# Tuning a nanobody against an MmcQ/YjbR family protein

Our target was an MmcQ/YjbR family DNA-binding protein from Bacteroidales.

Target sequence: MDIETAREYCLAKKAVTECLPFDEYSLVMKVMNKMFVLIDLEGSNKICMKCDPEYAIELREHYSSIEGAYHFNKKYWNQIFLDGDVDDKLIKSLIDHAYEEVLKKFTKKMRAEYDALP

Starting nanobody, numbered sequentially along the chain: EVQLVESGGGLVQPGGSLRLSCAASGRTISGYILAWYRQAPGKGRELVAGISSRGSTTYADSVKGRFTISRDNAKNTLYLQMNSLRPEDTAVYYCAALPSNISDVSILDDDDFEYWGQGTLVTVSS

Here is the predicted structure of the unmutated complex.
């Protein structure tokens, strides 16, 4: 999977928007204005994703291409090199997981607003 | 490794003012997003204010116009000026830091922040 395909997969999810919060080289995917994925556009083939902390440890133990994310709280954030030992099925599953981890932290009000969207 | 220590909490009457400080050590904070969070008894931790490495600020609606976040990179310190304090501002206030160049603090959750202080108690009561 390349970063364009990963970007499109994120954008297909309900209530997802993208932004360049700093410069043209770090693309952030948000749901209800909360970041769940960051895509590096500088050719590293790297994605940062939010993750359950116990699952994040397990993933790092099984895949050499999965590490604690630089510049994020490594307890809750992994980085993944798309040209490594992680296949497309797992990458999509981890994007799904990141999205759900953010939804899990929604307030009751945010969840009601999210549920009201088409 | 960054260590954060909050100070300046205390007991204050409604309408009063406090200035919180968060001293950082171990590394300079110039490349960091900094934030104040608070946690009232029986409630979740909530963002009070955030400031990006370039000085862009974000405030919770409940404190807008009353609180001011600022940073002094030369002193490696984050501040929160709290004016017109109300009983509902009573909480433990935490300093948090993240080494990131993201300029929009509003897209972050508390789980995104790597470093945390131990907290300082602010009590607003007559």
């Amino acid at each position: 999977m390349d970063i364009e395909t990963a970007r499109e997969y994120c954008l297909a999810k309900k209530a997802v928007t993208e932004c360049l919060p700093f410069d043209e080289y770090s693309l952030v995917m948000k749901v209800m204005n909360k970041m769940f994925v960051l895509i590096d556009l500088e050719g590293s083939n790297k994605i940062c994703m939010k993750c359950d902390p116990e699952y994040a440890i397990e993933l790092r133990e099984h895949y050499s291409s999965i590490e604690g994310a630089y510049h994020f709280n490594k307890k809750y954030w992994n980085q993944i090199f798309l040209d490594g030992d992680v296949d497309d099925k797992l990458i999509k599953s981890l994007i799904d997981h990141a999205y759900e981890e953010v939804l899990k932290k929604f307030t009751k009000k945010m969840r009601a607003e999210y549920d009201a969207l088409p | 490794e960054v260590q954060l220590v909050e100070s300046g909490g205390g007991l204050v009457q409604p309408g009063g003012s406090l200035r919180l400080s968060c001293a950082a050590s171990g590394r300079t904070i110039s490349g960091y997003i900094l934030a104040w969070y608070r946690q009232a008894p029986g409630k979740g931790r909530e963002l009070v204010a955030g400031i990006s490495s370039r000085g862009s600020t974000t405030y919770a609606d409940s404190v807008k116009g009353r609180f001011t976040i600022s940073r002094d990179n030369a002193k490696n310190t984050l501040y929160l000026q709290m004016n017109s304090l109300r009983p509902e501002d009573t909480a433990v206030y935490y300093c948090a830091a993240l080494p990131s160049n993201i300029s929009d603090v509003s897209i972050l959750d508390d789980d995104d922040f790597e470093y945390w202080g131990q907290g300082t108690l602010v009590t607003v009561s007559s």

The structures and binding effects described here were all computed, and it would take experiments to confirm them.

## Ile107Asn

Our first mutant, Ile107Asn in the binder's CDR3 loop, was predicted to leave binding about the same. The isoleucine had rested against target Lys30 and Met35, with a backbone hydrogen bond to the latter. Asparagine leaned on target Asn33 instead, and neighbouring contacts rearranged, perhaps compensating. We kept the starting design as the parent.

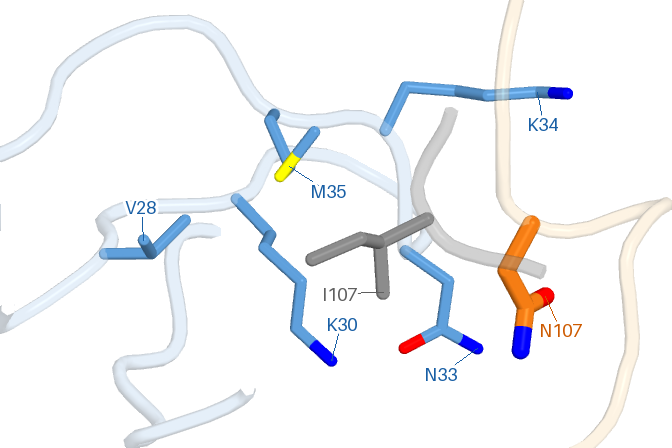
Ile107Asn, with the old side chain gray, the new one orange, and target residues, including Lys30, Asn33 and Met35, blue. The close-ups each come from a single predicted structure, whose polar contacts are dashed; the text goes by what most predictions agree on, which may be fewer bonds.

## Asp112Thr

Further along CDR3, Asp112Thr was predicted to improve binding, and it became the parent. Aspartate had formed a salt bridge with target Lys50. Threonine gave that up, but kept the hydrogen bonds to target Asn73 and Trp77 and settled against target Phe72. Meanwhile, binder Asp111 took over the pairing with Lys50. So a small, neutral side chain may have suited this aromatic neighbourhood better, with the charge supplied from next door.

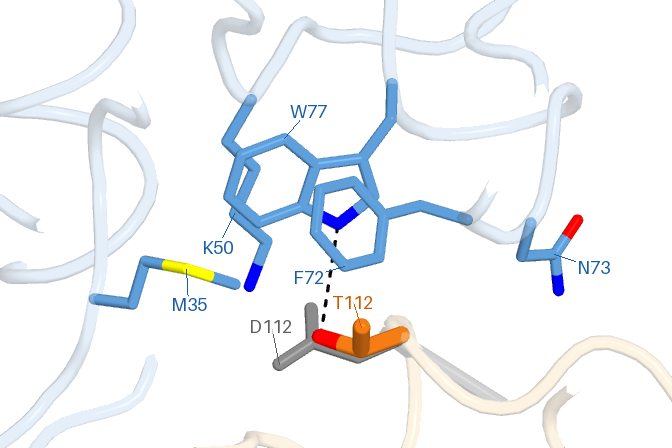
Asp112Thr among target Lys50, Phe72, Asn73 and Trp77.

## Ile107Glu

Ile107Glu gave a far poorer predicted binder, and isoleucine stayed. In the parent it touched target Pro21 and paired its backbone with target Met35. The mutant could not be placed reliably on the target, so we had no new contacts to inspect. Since asparagine had been tolerated earlier, the trouble was probably glutamate's charge or length more than polarity itself.

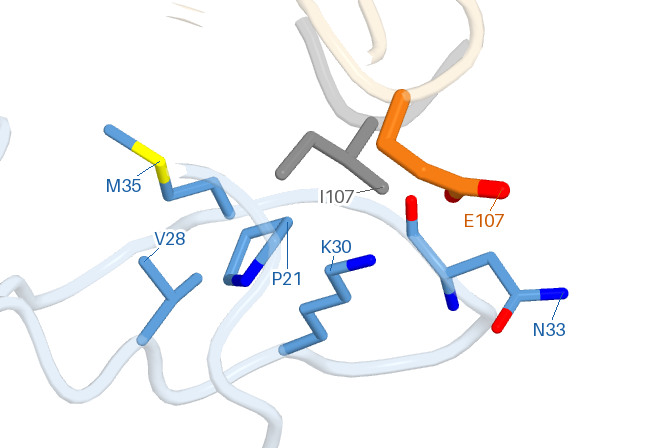
Ile107Glu near target Pro21, Val28, Lys30 and Met35.

## Phe113Lys

Phe113Lys, also in CDR3, was predicted to impair binding severely and was dropped. Phenylalanine had engaged the target only through a backbone hydrogen bond to Asn73, which lysine could in principle also make. Yet no trustworthy complex emerged. One possibility was that the ring supported the shape of the binder's own loop.

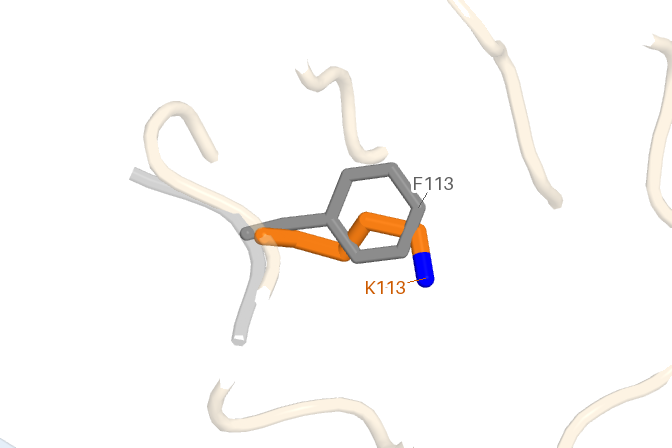
Phe113Lys, with no target residue near enough to be drawn.

## Pro99Ile

Near the start of CDR3, Pro99Ile made little difference to predicted binding. Proline had only grazed target His71, whereas isoleucine lay against it. Apparently neither that closer contact nor proline's rigid ring was decisive, and the parent kept its proline.

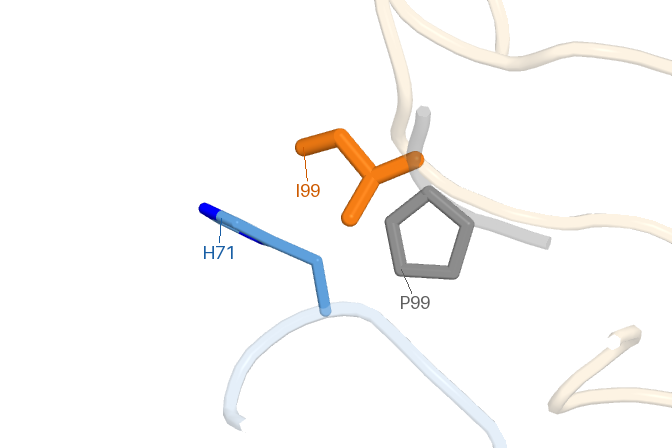
Pro99Ile beside target His71.

## Phe113Trp

With Phe113Trp, predicted binding was roughly level with the parent's, so phenylalanine remained. The backbone hydrogen bond to target Asn73 survived, and binder Thr112 drew closer to target Trp77. A larger aromatic side chain was thus accepted where lysine had not been, which fitted a structural role for the ring.

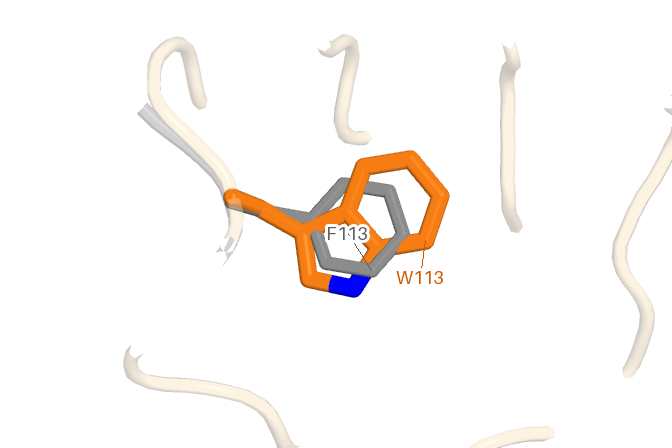
Phe113Trp, with no target residue within drawing distance.

## Ile102Phe

Next came Ile102Phe in CDR3, a better predicted binder and our new parent. Isoleucine had touched target Pro21, Phe22 and Phe72. Phenylalanine retained Pro21 and Phe72 and reached target Val28, Met35 and Leu38 as well. Those strand residues offered a nonpolar surface, and the broad ring probably covered it more fully than the smaller, branched side chain could.

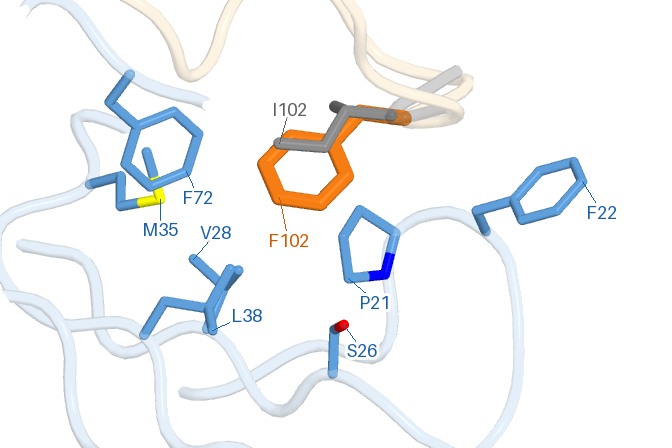
Ile102Phe amid target Pro21, Phe22, Val28, Met35, Leu38 and Phe72.

## Asp109Glu

Asp109Glu, in the middle of CDR3, was predicted to impair binding sharply. Aspartate had made a salt bridge with target Lys50. Glutamate instead lay against target Lys34 and hydrogen-bonded to the backbone of target Met35. The nanobody shifted, and its Phe102 lost touch with target Pro21 and Met35. The charge was the same, so a single extra methylene seemed enough to disturb the fit. We retained aspartate.

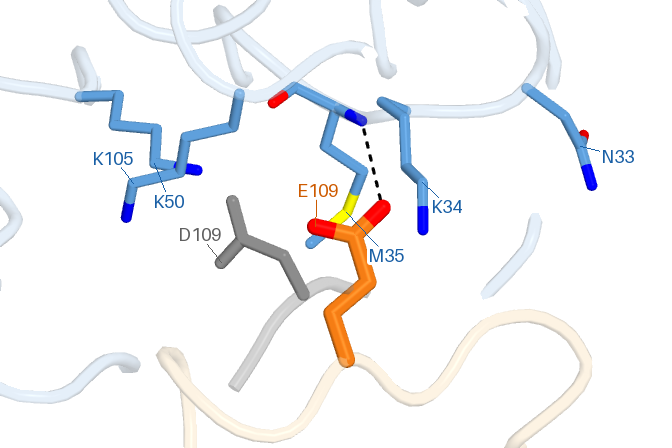
Asp109Glu with target Lys34, Met35, Lys50 and Lys105.

## Asp111Pro

The Asp111Pro mutant was a much poorer predicted binder and went no further. This CDR3 aspartate had sat against target Lys50 and Tyr76 and formed salt bridges with target Lys50 and Lys105. With proline, no dependable bound arrangement was found. Proline removed the charge and restricted the backbone, and either effect could have been responsible.

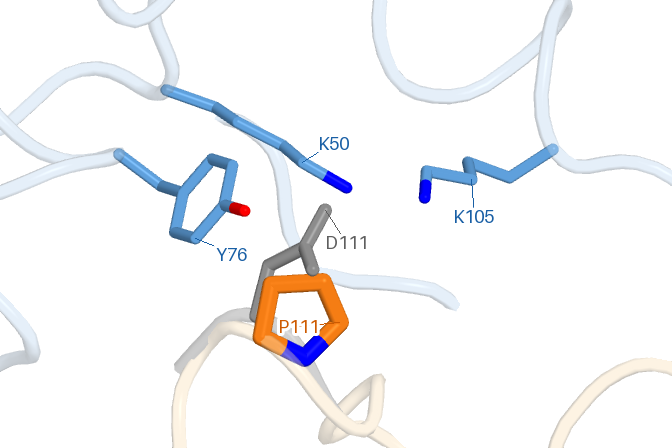
Asp111Pro near target Lys50, Tyr76 and Lys105.

## Phe113Gly

Phe113Gly was predicted to impair binding greatly, leaving the parent in place. Phenylalanine's backbone had bonded to target Asn73, but the glycine mutant's position on the target was too uncertain to interpret. Taken with lysine and tryptophan, this suggested that the loop needed aromatic bulk here to present its backbone to the target.

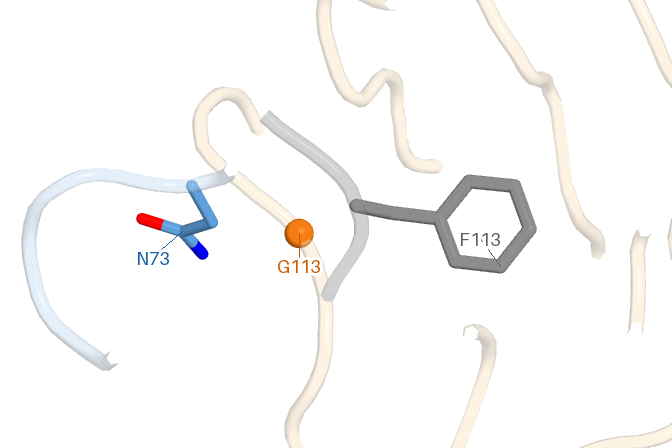
Phe113Gly beside target Asn73.

## Phe102Leu and Thr112Asp

Together, Phe102Leu and Thr112Asp made a far poorer predicted binder, and neither was kept. Leucine touched target Pro21 and Phe22 but fell short of Val28, Met35, Leu38 and Phe72, which the ring had reached. Aspartate recovered its salt bridge to target Lys50 while losing threonine's contact with target Phe72. Both changes undid features of earlier gains, though we could not divide the loss between them.

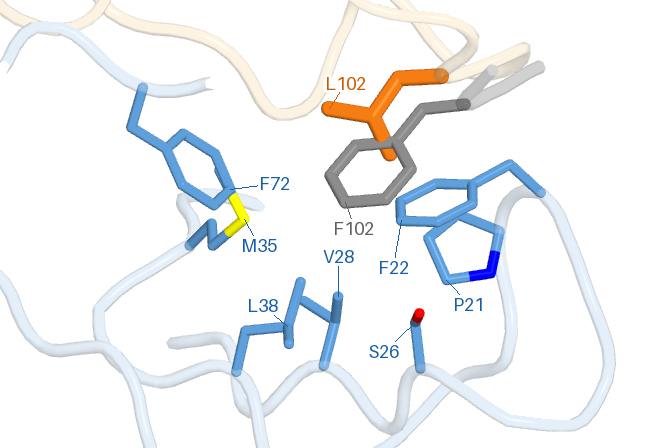
Phe102Leu among target Pro21, Phe22, Val28, Met35, Leu38 and Phe72.

## Asn101Arg

Asn101Arg was predicted to improve binding, and we carried it forward. At this CDR3 position, both asparagine and arginine rested on target Phe22, so the contacts alone did not explain the gain. Arginine's long chain and flat, charged tip can lie favorably over an aromatic ring, which may have helped.

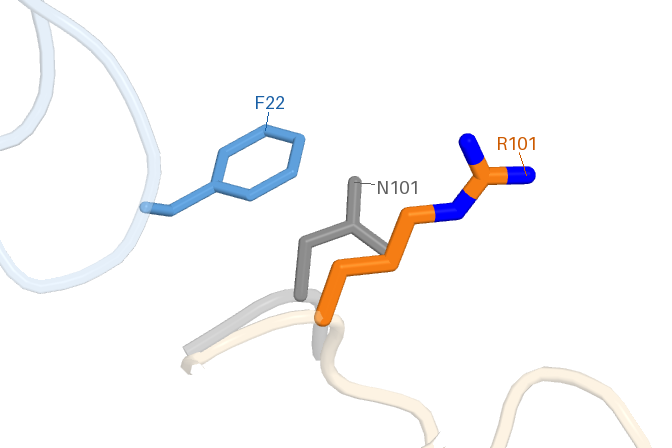
Asn101Arg beside target Phe22.

## Leu98Tyr and Arg101Phe

Combining Leu98Tyr with Arg101Phe, both early in CDR3, was predicted to impair binding heavily, so the parent stood. Tyrosine kept leucine's contact with target Phe72 and added target His71, while phenylalanine replaced arginine against target Phe22. But binder Phe102 parted from target Phe72, and binder Thr112 lost its hydrogen bond to target Trp77. The new rings may have displaced their neighbours, although neither change was tested alone.

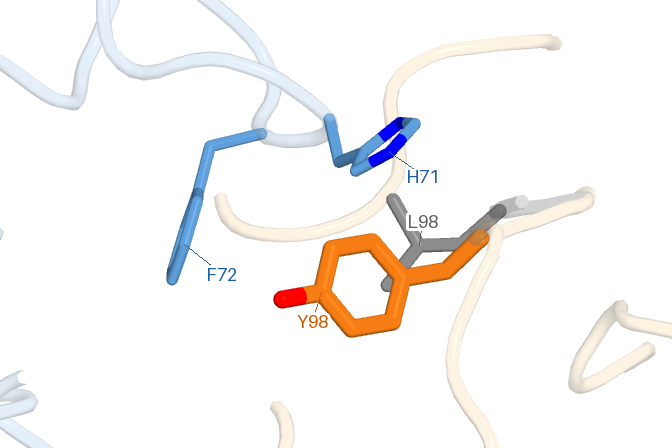
Leu98Tyr next to target His71 and Phe72.

## Ser103Asn and Glu114Gln

The CDR3 pair Ser103Asn and Glu114Gln yielded a better predicted binder, which became the parent. Asparagine preserved the backbone pairing with target Pro21 but lost serine's side-chain hydrogen bond to it. Glutamate had only brushed target Asn73 and Lys74, and glutamine was similarly loose along target His71 to Lys74. These contacts offered no clear explanation, and we could not credit either change separately.

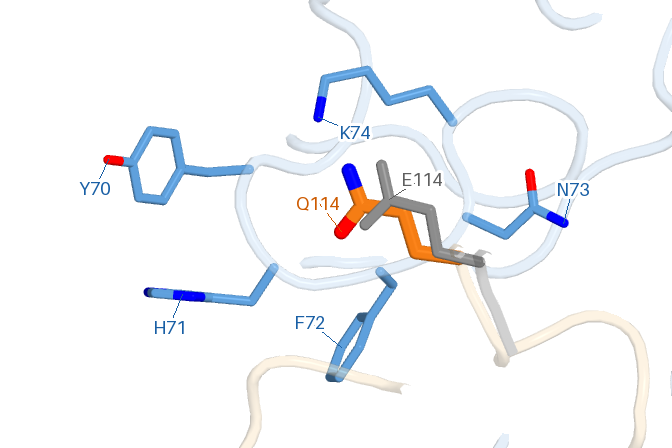
Glu114Gln alongside target Tyr70, His71, Phe72, Asn73 and Lys74.

## Phe102Trp and Phe113Tyr

Phe102Trp with Phe113Tyr was predicted to improve binding, and both entered the parent. Tryptophan met the same target residues as phenylalanine had in the preceding design: Pro21, Phe22, Val28, Met35, Leu38 and Phe72. Tyrosine maintained the backbone bond to target Asn73.

Nearby, binder Gln114 gained a hydrogen bond to the backbone of target His71 and a contact with Phe72, while binder Thr112 lost its bond to target Trp77. The larger indole may have filled the nonpolar patch better, or tyrosine may have adjusted the loop; this mutant could not tell us which.

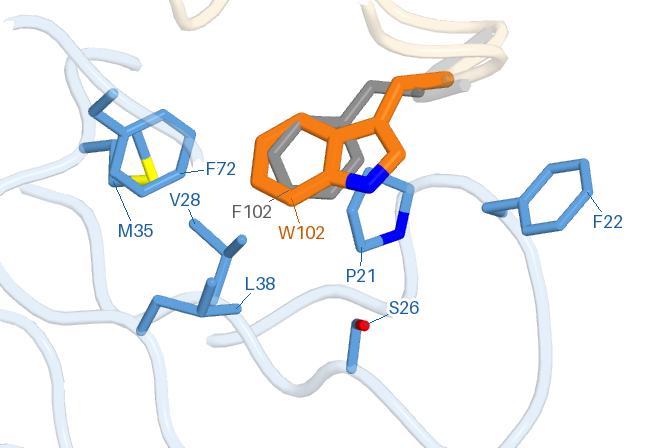
Phe102Trp amid target Pro21, Phe22, Val28, Met35, Leu38 and Phe72.

## Thr112Asp and Gln114Glu

Thr112Asp plus Gln114Glu produced a much poorer predicted binder and was set aside. The new acids did form salt bridges, aspartate with target Lys50 and glutamate with target Lys74. However, threonine's contact with target Phe72 disappeared, as did glutamine's hydrogen bonds to the backbone of target Tyr70 and His71. Binder Asp111 also lost its bridge to Lys50. Adjacent acids may have competed for that lysine, though the effects of the two changes were not separated.

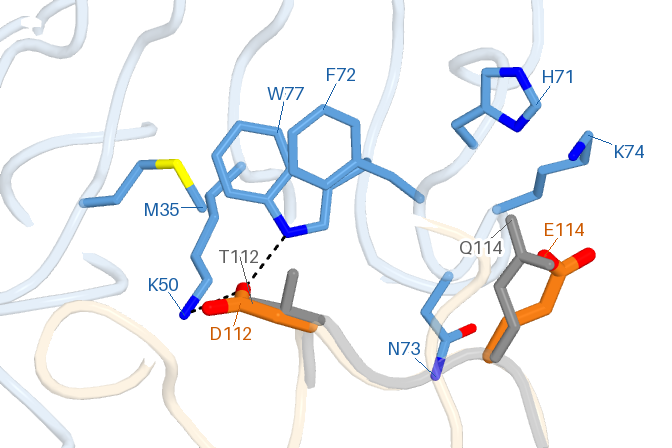
Thr112Asp and Gln114Glu with target Lys50, His71, Phe72, Asn73, Lys74 and Trp77.

## Asp110Ile

Asp110Ile was predicted to impair binding, and aspartate stayed. This CDR3 acid had formed a salt bridge with target Lys105, which isoleucine scarcely reached. A nonpolar side chain had little to offer the lysine's charge, the likely reason for the loss.

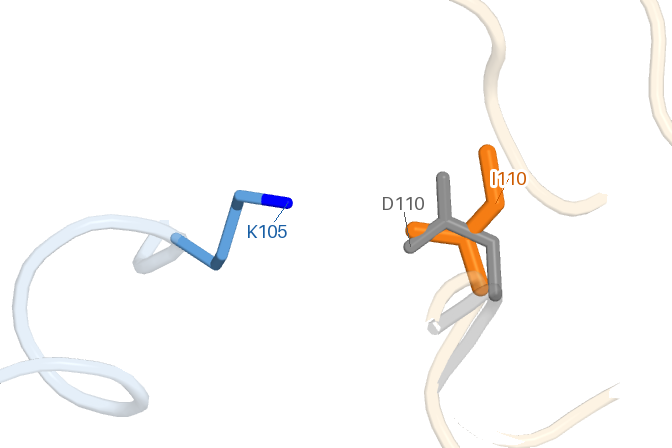
Asp110Ile beside target Lys105.

## Asn101Arg, Ile102Trp, Ser103Asn, Asp112Thr, Phe113Tyr and Glu114Gln

The best design overall carried these six changes, all in CDR3. It was a far better predicted binder than the starting nanobody, and its interface was modelled with confidence.

Final sequence: EVQLVESGGGLVQPGGSLRLSCAASGRTISGYILAWYRQAPGKGRELVAGISSRGSTTYADSVKGRFTISRDNAKNTLYLQMNSLRPEDTAVYYCAALPSRWNDVSILDDDTYQYWGQGTLVTVSS

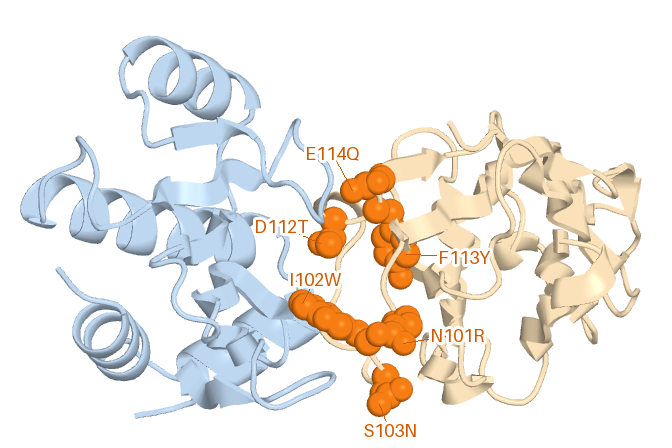
The final complex, with the target pale blue, the binder pale orange, and side chains that differ from the start as orange spheres.

So what did this target want from a binder? The predictions favored a large aromatic at binder position 102, covering the nonpolar patch around target Val28, Met35 and Leu38. Around it, they favored arginine at 101 against target Phe22 and neutral threonine at 112 against target Phe72, which binder Leu98 also touched. Aspartates at binder positions 109 to 111 answered the charges of target Lys50 and Lys105.

Hydrogen bonds involving the backbone completed the modelled interface. Binder Asn103 held target Pro21, binder residues 106 to 108 ran along target Asn33 to Met35, and binder residues 112 to 114 engaged the target loop from Tyr70 to Asn73. In that last stretch, the predictions favored an aromatic at 113, probably for loop support, and the best design had glutamine at 114.

The changes to avoid, on these predictions, were glutamate at binder position 107, a longer acid at 109, loss of the acid at 110 or 111, and loss of the ring at 113. Pairs that restored aspartate at 112, or put aromatics at both 98 and 101, also fared badly. An added salt bridge or ring was no guarantee of better predicted binding when neighbouring contacts were lost along the way.